A Minibinder for a Prophage Regulatory Protein

The starting design is an 85-residue minibinder that lays its first two helices, and the loop between them, against its target, a prophage regulatory protein.

Target sequence: MSQLTTPTTQFTDRLVREAERAKITAVSRTSAWALEKKGLFPKRRKLHADSDRVCWLLSELLDFVKSREVINMERTQ

Starting binder sequence: SLSESERILTDMLNLIEGFVRDFVNNDEEPTEDTFDDIIAAALMVMEDGLSPAQFRRAKRLARANRGPLHRIIRRYVRRFKRALQ

This is the structural model for those sequences.
Amino acid sequence: MSQLTTPTTQFTDRLVREAERAKITAVSRTSAWALEKKGLFPKRRKLHADSDRVCWLLSELLDFVKSREVINMERTQ
Amino acid sequence: SLSESERILTDMLNLIEGFVRDFVNNDEEPTEDTFDDIIAAALMVMEDGLSPAQFRRAKRLARANRGPLHRIIRRYVRRFKRALQ
């Protein structure tokens, strides 16, 4: 089944390594590690079956970015 | 108690070792600021499993052992980097 390009954006998932992960999420390496251990950050995946090298799915990192709570400083009820 | 302090330090060291392994395996060179951040991250993970009194003790133990902990982190970094050869 082929995908159609949307009029706004087309998101293609890919693997993301640590340096880019930090840029995308603005979360330090140590905070990301601690948050993941607490279940509050996207889980790491093995880059290779026989490696301790890690990566993330871009879509999961973007979901994390989009889910940040908005601080409301305005007068609303 | 001495047994409680030993358990807290053991858990802290296990978390630190795991993070340092992850750090090195992903081609990052930690700095001194990273070492303090690693210890702080281990404490943050431990907090969920500790009572408030135990967590205060964990923080005190980390502060009292900062020098030794930095030395251990450096040793882990060297060991894990050598293992990547």

From the binder's first helix, Leu15 and Phe19 rest on the target's Trp33, with Phe19 also reaching target Thr30 and joining Phe23 against target Arg29. Further along, binder Asp22 pairs with target Arg44, binder Asn25 and Asn26 hydrogen-bond to a target loop at Asp52 and Val54, and binder Asp27 pairs with target Arg17 and Arg53. From the second helix, Ala41, Met44 and Val45 cover the target's Thr30, Trp33, Ala34 and Lys37, while Asp48 forms a salt bridge with target Lys38.

All structures and binding effects described here are computed predictions, not measurements. Each step is compared with the current lead, the best design up to that point.

1. Is the interaction with the target likely to be reinforced by Asp22Trp together with Met44Arg? No, it is predicted to be undermined. In the lead, Asp22 on the first helix has a salt bridge to target Arg44 and a backbone hydrogen bond to target Arg29, while Met44 on the second helix lies against target Ala34. The variant cannot be placed reliably, so its contacts are unknown. Losing a charge pair could be costly, as could putting a charge on a nonpolar patch, but the two effects cannot be separated.

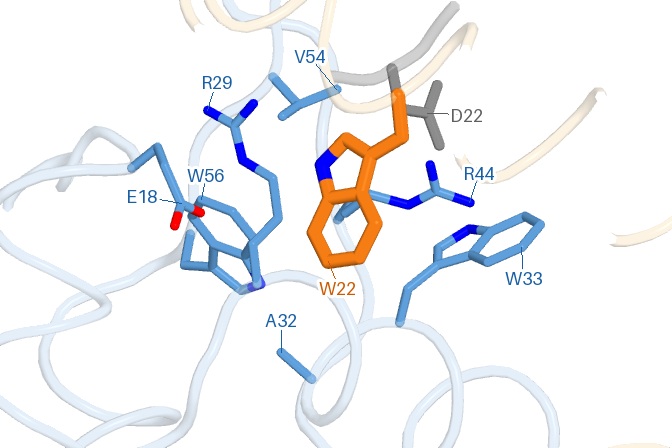
Asp22Trp near target Arg29, Trp33 and Arg44, with the old side chain in gray, the new one in orange and target residues in blue. The close-ups each come from a single predicted structure, whose polar contacts are dashed; the text follows the consensus of the predictions, so the two can differ.

2. Can you tell whether Val45Phe damages the interface? Yes, predicted binding suffers. Val45, on the second helix, fits against target Trp33, Ala34 and Lys37, and with phenylalanine there no dependable bound arrangement emerges. Both side chains are hydrophobic, which suggests that the trouble lies in the size or shape of the ring.

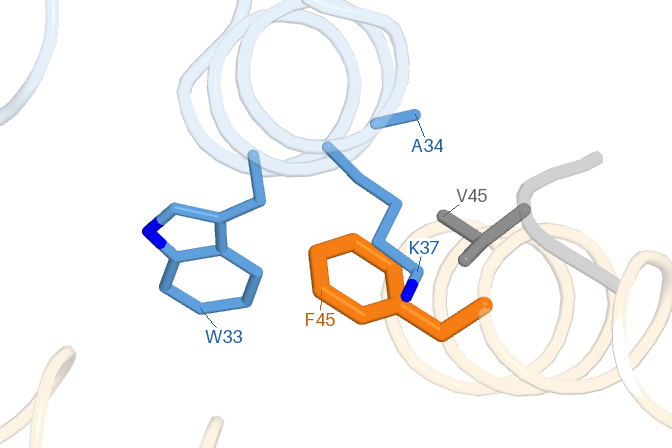
Val45Phe beside target Trp33, Ala34 and Lys37.

3. Would you estimate that Asp22Gln with Asn26Met improves, impairs or maintains binding? The pair is expected to impair it. Glutamine lacks the charge that Asp22 offers target Arg44. Methionine lacks the amide of Asn26, which sits at the end of the first helix, touching target Val54 and hydrogen-bonding to its backbone. Either loss could matter, though the variant's position on the target is too uncertain to show what happens.

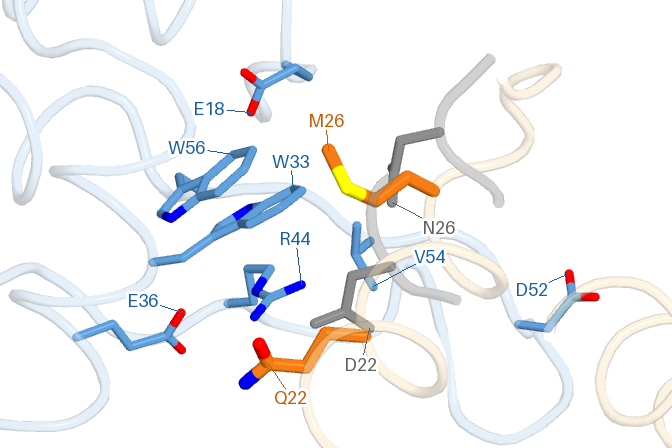
Asn26Met and Asp22Gln with target Trp33, Arg44, Asp52 and Val54.

4. What do Arg21Leu and Phe23Val together do to binding? They weaken it in the prediction. Both lie on the first helix, where Arg21 only grazes target Asp52 and Phe23 leans on target Arg29. An aromatic ring offers an arginine a broad surface that valine may be too short to supply. That remains an inference, since the replacements come together and yield no trustworthy model of the complex.

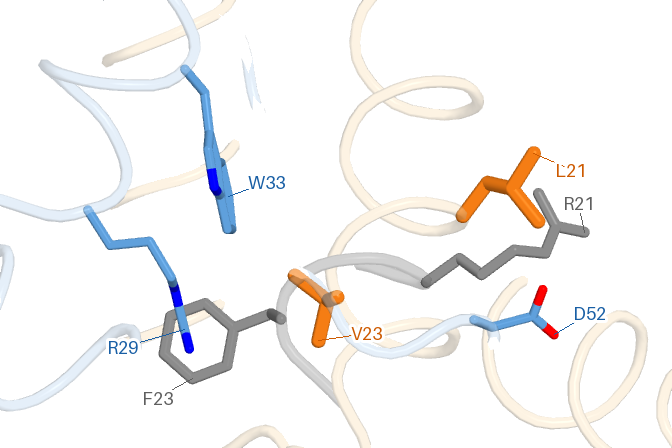
Phe23Val and Arg21Leu with target Arg29, Trp33 and Asp52.

5. Does Asn26Gln reduce the binder's affinity for the target? Yes, computed affinity decreases. Glutamine keeps the amide but carries it one carbon further out, and the binder no longer settles into a well-defined position. The hydrogen bond from Asn26 to the backbone of target Val54 probably depends on exact reach, because a backbone partner has little freedom to move.

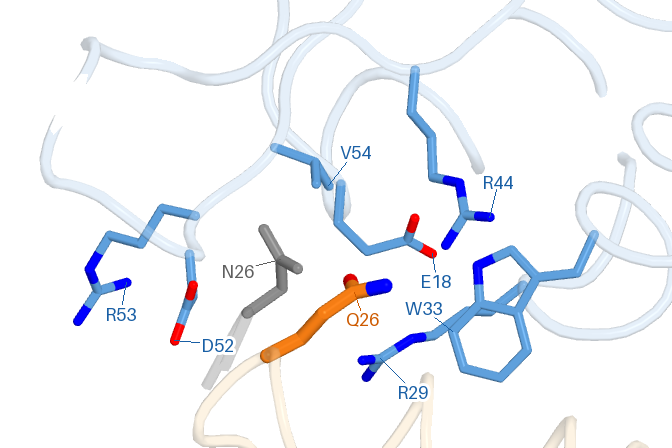
Asn26Gln near target Asp52, Arg53 and Val54.

6. Are Asn26Trp and Ala41Gln likely to reinforce the interaction? No, the modelled interaction is undermined. Tryptophan puts a large ring where Asn26 meets target Val54, and glutamine puts a longer, polar chain where Ala41 of the second helix sits against target Thr30 and Trp33. Crowding at either site is plausible, but the new contacts cannot be read with confidence.

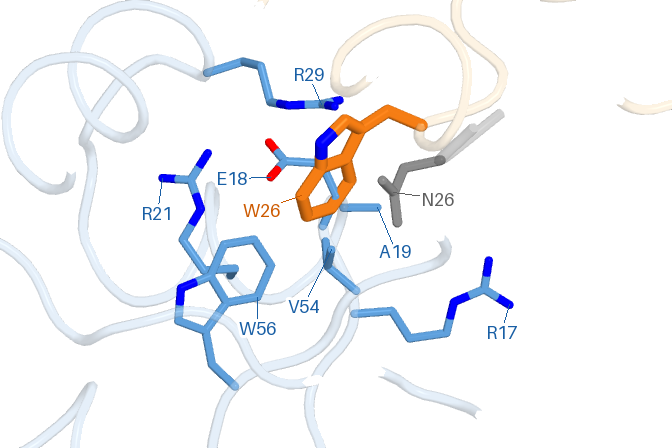
Asn26Trp, with the variant laid onto the earlier design's pose, near target Glu18, Arg29, Val54 and Trp56.

7. Would you say that Phe19Asp damages the interface? Yes, binding is expected to suffer, and the starting design remains the lead. Phe19 reaches from the first helix to target Arg29, Thr30 and Trp33. Aspartate might seem a partner for the arginine, but no convincing complex results. It probably gives up nonpolar contact and brings a charge to a place where shedding water is expensive.

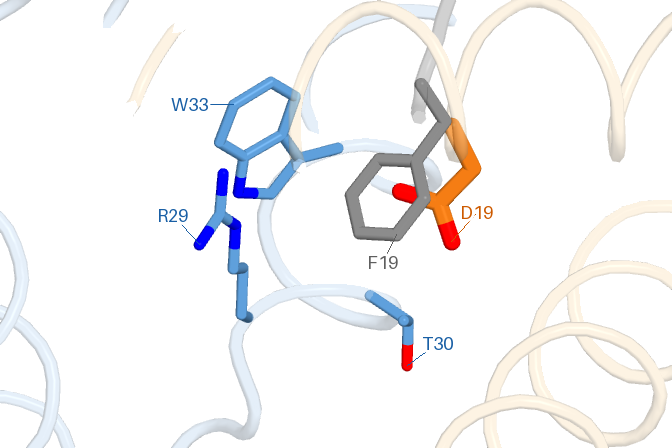
Phe19Asp beside target Arg29, Thr30 and Trp33.

8. Should Phe19Met with Asp27Gly improve, impair or maintain binding? The pair is predicted to improve it greatly. Met19 keeps the contacts with target Thr30 and Trp33 but lets go of Arg29. In the loop, Gly27 gives up the salt bridges to target Arg17 and Arg53 and merely brushes the latter. Meanwhile binder Phe23 spreads onto target Thr30 and Trp33, binder Asn26 gains a backbone hydrogen bond to target Arg53, and binder Ala41 loses touch with Trp33. A pliable methionine and a more flexible loop may let the first helix seat better, though neither can be credited alone. Both replacements pass into the new lead.

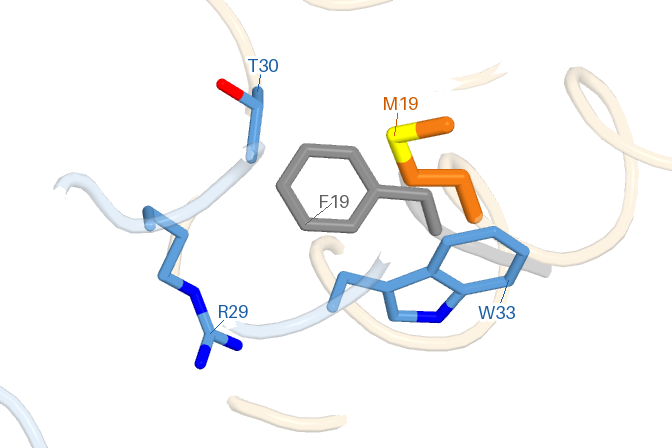
Phe19Met beside target Arg29, Thr30 and Trp33.

9. What does Ala41Ile do to binding? It sharply weakens predicted binding. In the current lead, the methyl group of Ala41 lies against target Thr30. Isoleucine leaves the binder without a reliable placement, perhaps because a branched side chain holds apart helices that need to approach closely.

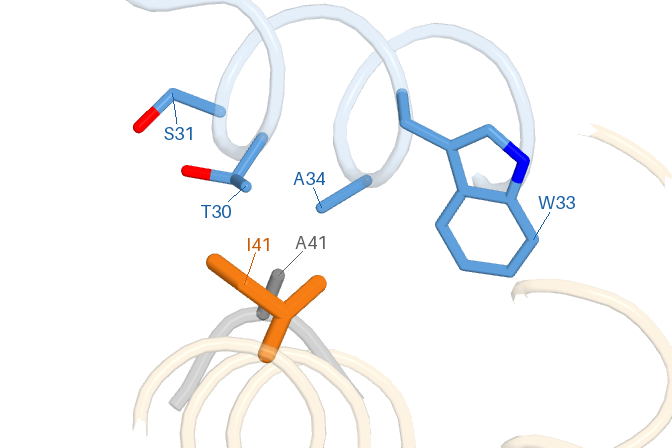
Ala41Ile near target Thr30, Ser31, Trp33 and Ala34.

10. Do Asp22Glu and Ala41Ile together reduce affinity? Yes, computed affinity falls steeply, and the bound arrangement is unresolved. In the lead, Asp22 hydrogen-bonds to target Trp33 and pairs with target Arg44, and glutamate would carry the same charge on a longer arm. Since Ala41Ile, facing target Thr30, causes a large drop by itself, this step shows only that glutamate does not rescue it.

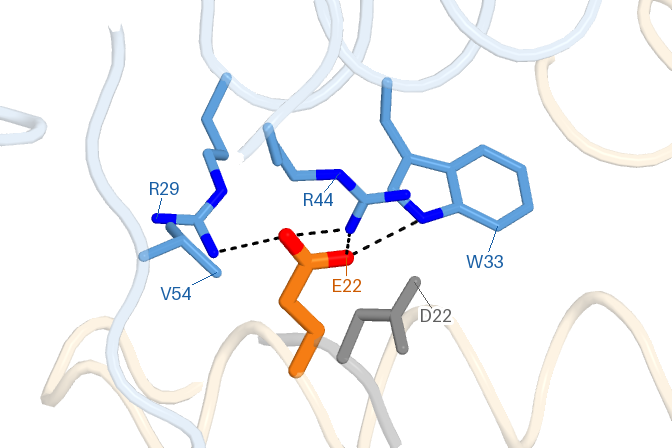
Asp22Glu with target Arg29, Trp33, Arg44 and Val54.

11. Is the interaction likely to be reinforced by Thr34Asp? Yes, it is predicted to be strongly reinforced, and Asp34 joins the lead. Neither the old nor the new residue at this second-helix position makes a persistent contact with the target at this stage, so the contacts do not explain the gain. One possibility is longer-range attraction to a target face rich in arginine and lysine. Another is that aspartate steadies the beginning of the helix.

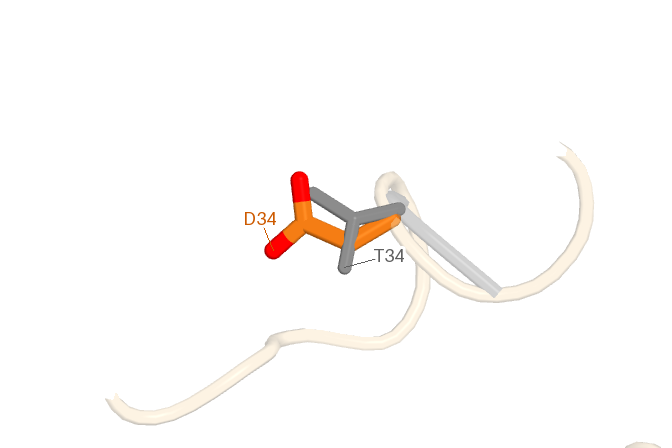
Thr34Asp, with no target residue close enough to be drawn.

12. Can you tell whether Gly27Tyr damages the interface? Yes, modelled binding suffers badly. Where glycine only skims target Arg53, tyrosine lies against target Glu18, Arg44, Val54 and Trp56, and binder Glu29 gains a backbone hydrogen bond to target Arg29. However, binder Leu15 leaves target Trp33, binder Asn25 stops resting on target Asp52, and binder Asn26 loses its hydrogen bond to the Val54 backbone. The ring appears to win its own contacts by displacing more valuable ones, and the lead keeps glycine.

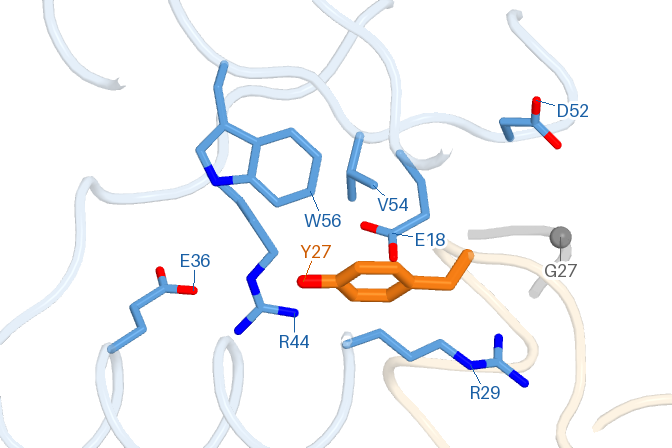
Gly27Tyr, with the old binder laid onto the new pose, among target Glu18, Arg44, Val54 and Trp56.

13. Would you estimate that Asp48Glu improves, impairs or maintains binding? It is expected to maintain it. The salt bridge from Asp48 on the second helix to target Lys38 becomes a simple packing contact, and binder Met44 loses touch with that lysine. The exact geometry at this edge of the interface seems to matter little. With no clear gain, the lead is unchanged.

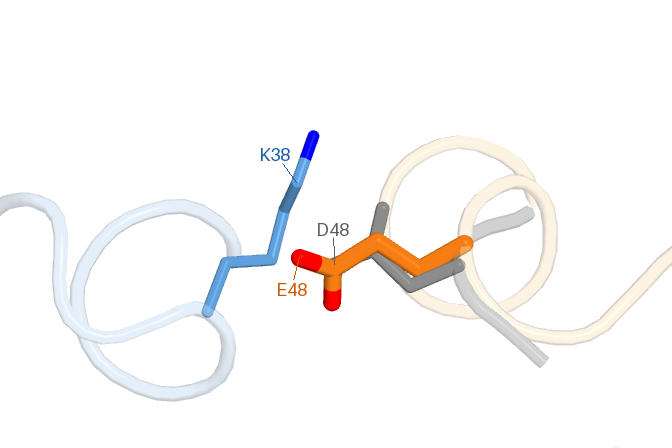
Asp48Glu beside target Lys38.

14. What do Leu15Phe and Glu28Gln together do to binding? They weaken it greatly in the prediction. Leu15 rests on target Trp33, whereas phenylalanine makes only glancing contact with Trp33 and Lys37. In the loop, Glu28 has a salt bridge to target Arg29 but lies near the like charge of target Glu18. Glutamine removes both attraction and repulsion, hydrogen-bonding to target Glu18 and Arg44 and, through the backbone, to Arg29. Binder Gly27 and Glu29 gain backbone hydrogen bonds too, yet binder Met19, Phe23 and Asn25 lose their packing against target Thr30, Arg29 and Asp52, respectively. The new polar contacts apparently fail to repay a loosened first helix, and either replacement could be responsible.

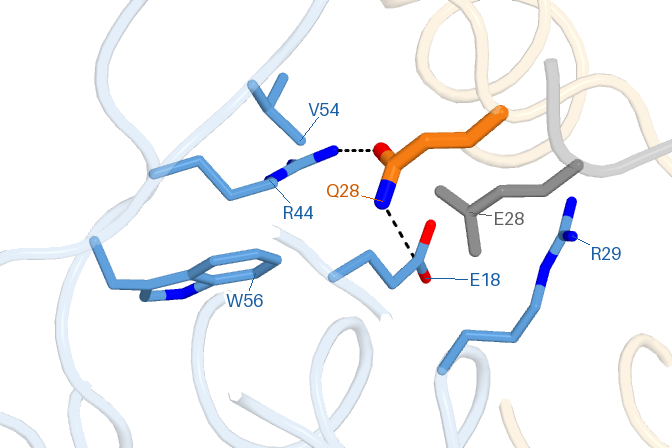
Glu28Gln with target Glu18, Arg29, Arg44 and Val54.

15. Does Pro30Val reduce the binder's affinity? No, predicted affinity increases, and Val30 is carried forward. Proline at this loop position has no lasting contact with the target, and valine only just reaches target Arg29. The more telling change may be next door, where binder Glu29 gains a backbone hydrogen bond to that arginine. Removing the proline ring plausibly frees the loop to turn its backbone toward the target.

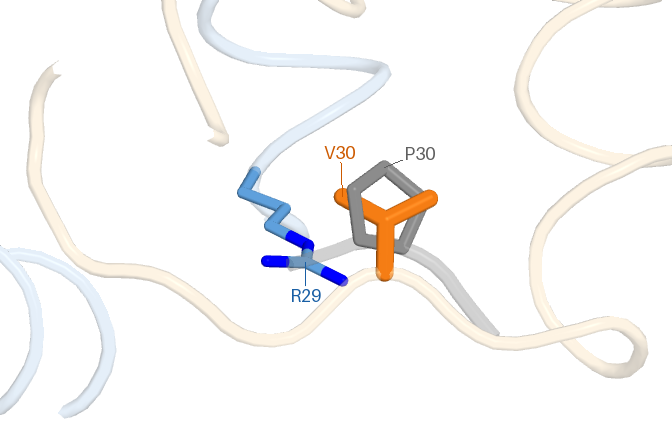
Pro30Val near target Arg29.

16. Are Glu29Asp and Ala41Trp likely to reinforce the interaction? No, it is predicted to be severely undermined, with no credible placement of the binder. Binder Glu29 holds target Arg29 through its backbone, which aspartate could in principle still do. Tryptophan is far larger than the alanine facing target Thr30, so it is the likelier cause given step 9, although this pair does not isolate it.

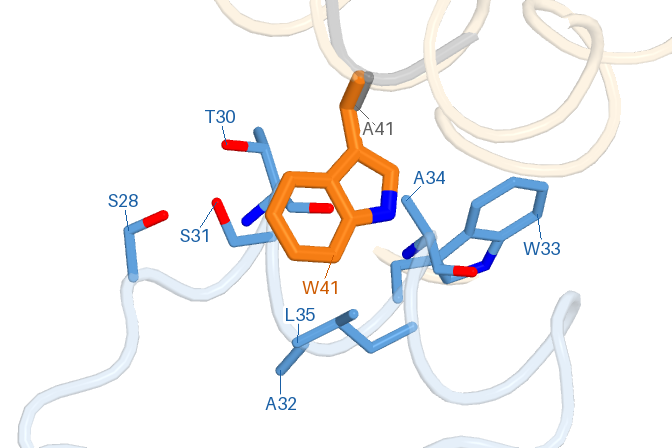
Ala41Trp, with the variant laid onto the earlier design's pose, near target Thr30, Ser31, Trp33 and Ala34.

17. With Val30 in place, would you say that Asp48Glu damages the interface? No, computed binding holds, and the lead stays as it is. Asp48 both touches target Lys38 and pairs with its charge, while glutamate hardly meets it. Binder Met44 also leaves that lysine, and binder Asp22 gains packing against target Trp33. As in step 13, either acid seems acceptable here.

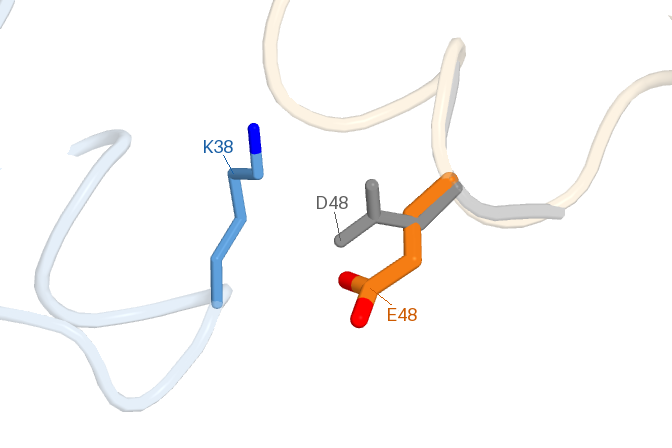
Asp48Glu and the target's Lys38.

18. Should Phe23Met with Glu29Trp improve, impair or maintain binding? The pair is expected to impair it. Phe23 spans target Arg29, Thr30 and Trp33, but methionine keeps only Arg29, while Trp29 in the binder's loop preserves the backbone hydrogen bond to that arginine. Binder Asp22 and Met44 gain packing against target Trp33 and Leu35, and binder Asn26 and Glu28 lose theirs against target Arg53 and Arg29. Losing the broad ring at position 23 is a reasonable explanation, consistent with step 4, but the tryptophan may contribute.

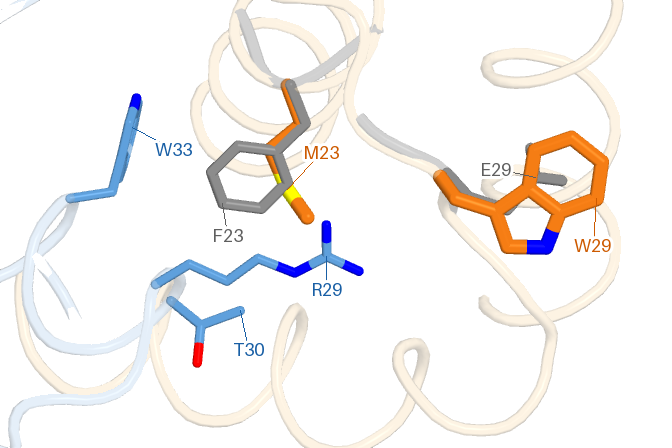
Phe23Met and Glu29Trp with target Arg29, Thr30 and Trp33.

The best design overall is the lead from step 15, which carries Phe19Met, Asp27Gly, Pro30Val and Thr34Asp. It is predicted to bind far better than the start, and its interface is modelled with confidence. In this complex, binder Asp34 forms a salt bridge with target Arg29, which lends some support to the electrostatic reading of step 11, and binder Asp37 rests on target Thr30.

Final binder sequence: SLSESERILTDMLNLIEGMVRDFVNNGEEVTEDDFDDIIAAALMVMEDGLSPAQFRRAKRLARANRGPLHRIIRRYVRRFKRALQ

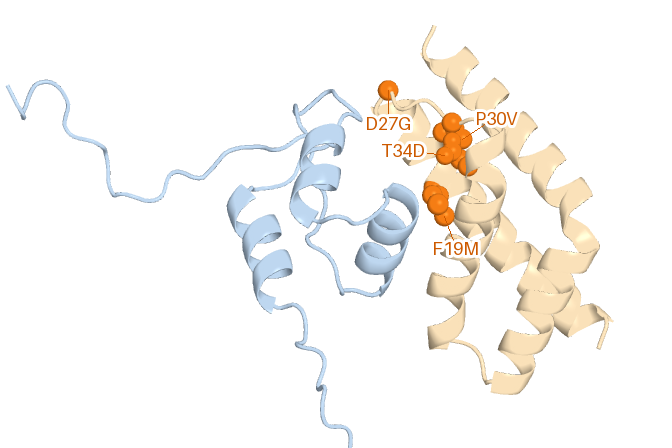
The whole final complex, with the target in pale blue, the binder in pale orange and the side chains that differ from the start as orange spheres.

The predictions favor a binder that covers the target helix around Thr30, Trp33 and Ala34 with closely fitted nonpolar side chains. On the binder's first helix these are Leu15, Met19 and the aromatic Phe23, and on the second they are a small Ala41, Met44 and a compact Val45. The cases for alanine at 41 and valine at 45 rest on single replacements, while the preference for methionine at 19 is seen only alongside glycine at 27.

Around that core, the favored design offers target Arg29 the acids Glu28 and Asp34, along with the backbone of a loop that has glycine at 27 and valine in place of proline at 30. It keeps the short amide of Asn26 for the backbone of target Val54, and Asp22 for target Arg44 and Trp33, although position 22 is never changed alone. At binder position 48, near target Lys38, aspartate and glutamate serve about equally.

The predictions disfavor extra bulk at binder positions 41 and 45, an acid at 19, a longer side chain at 26 and a large ring at 27. They also weigh against added loop contacts that come at the expense of the first helix's fit on the target.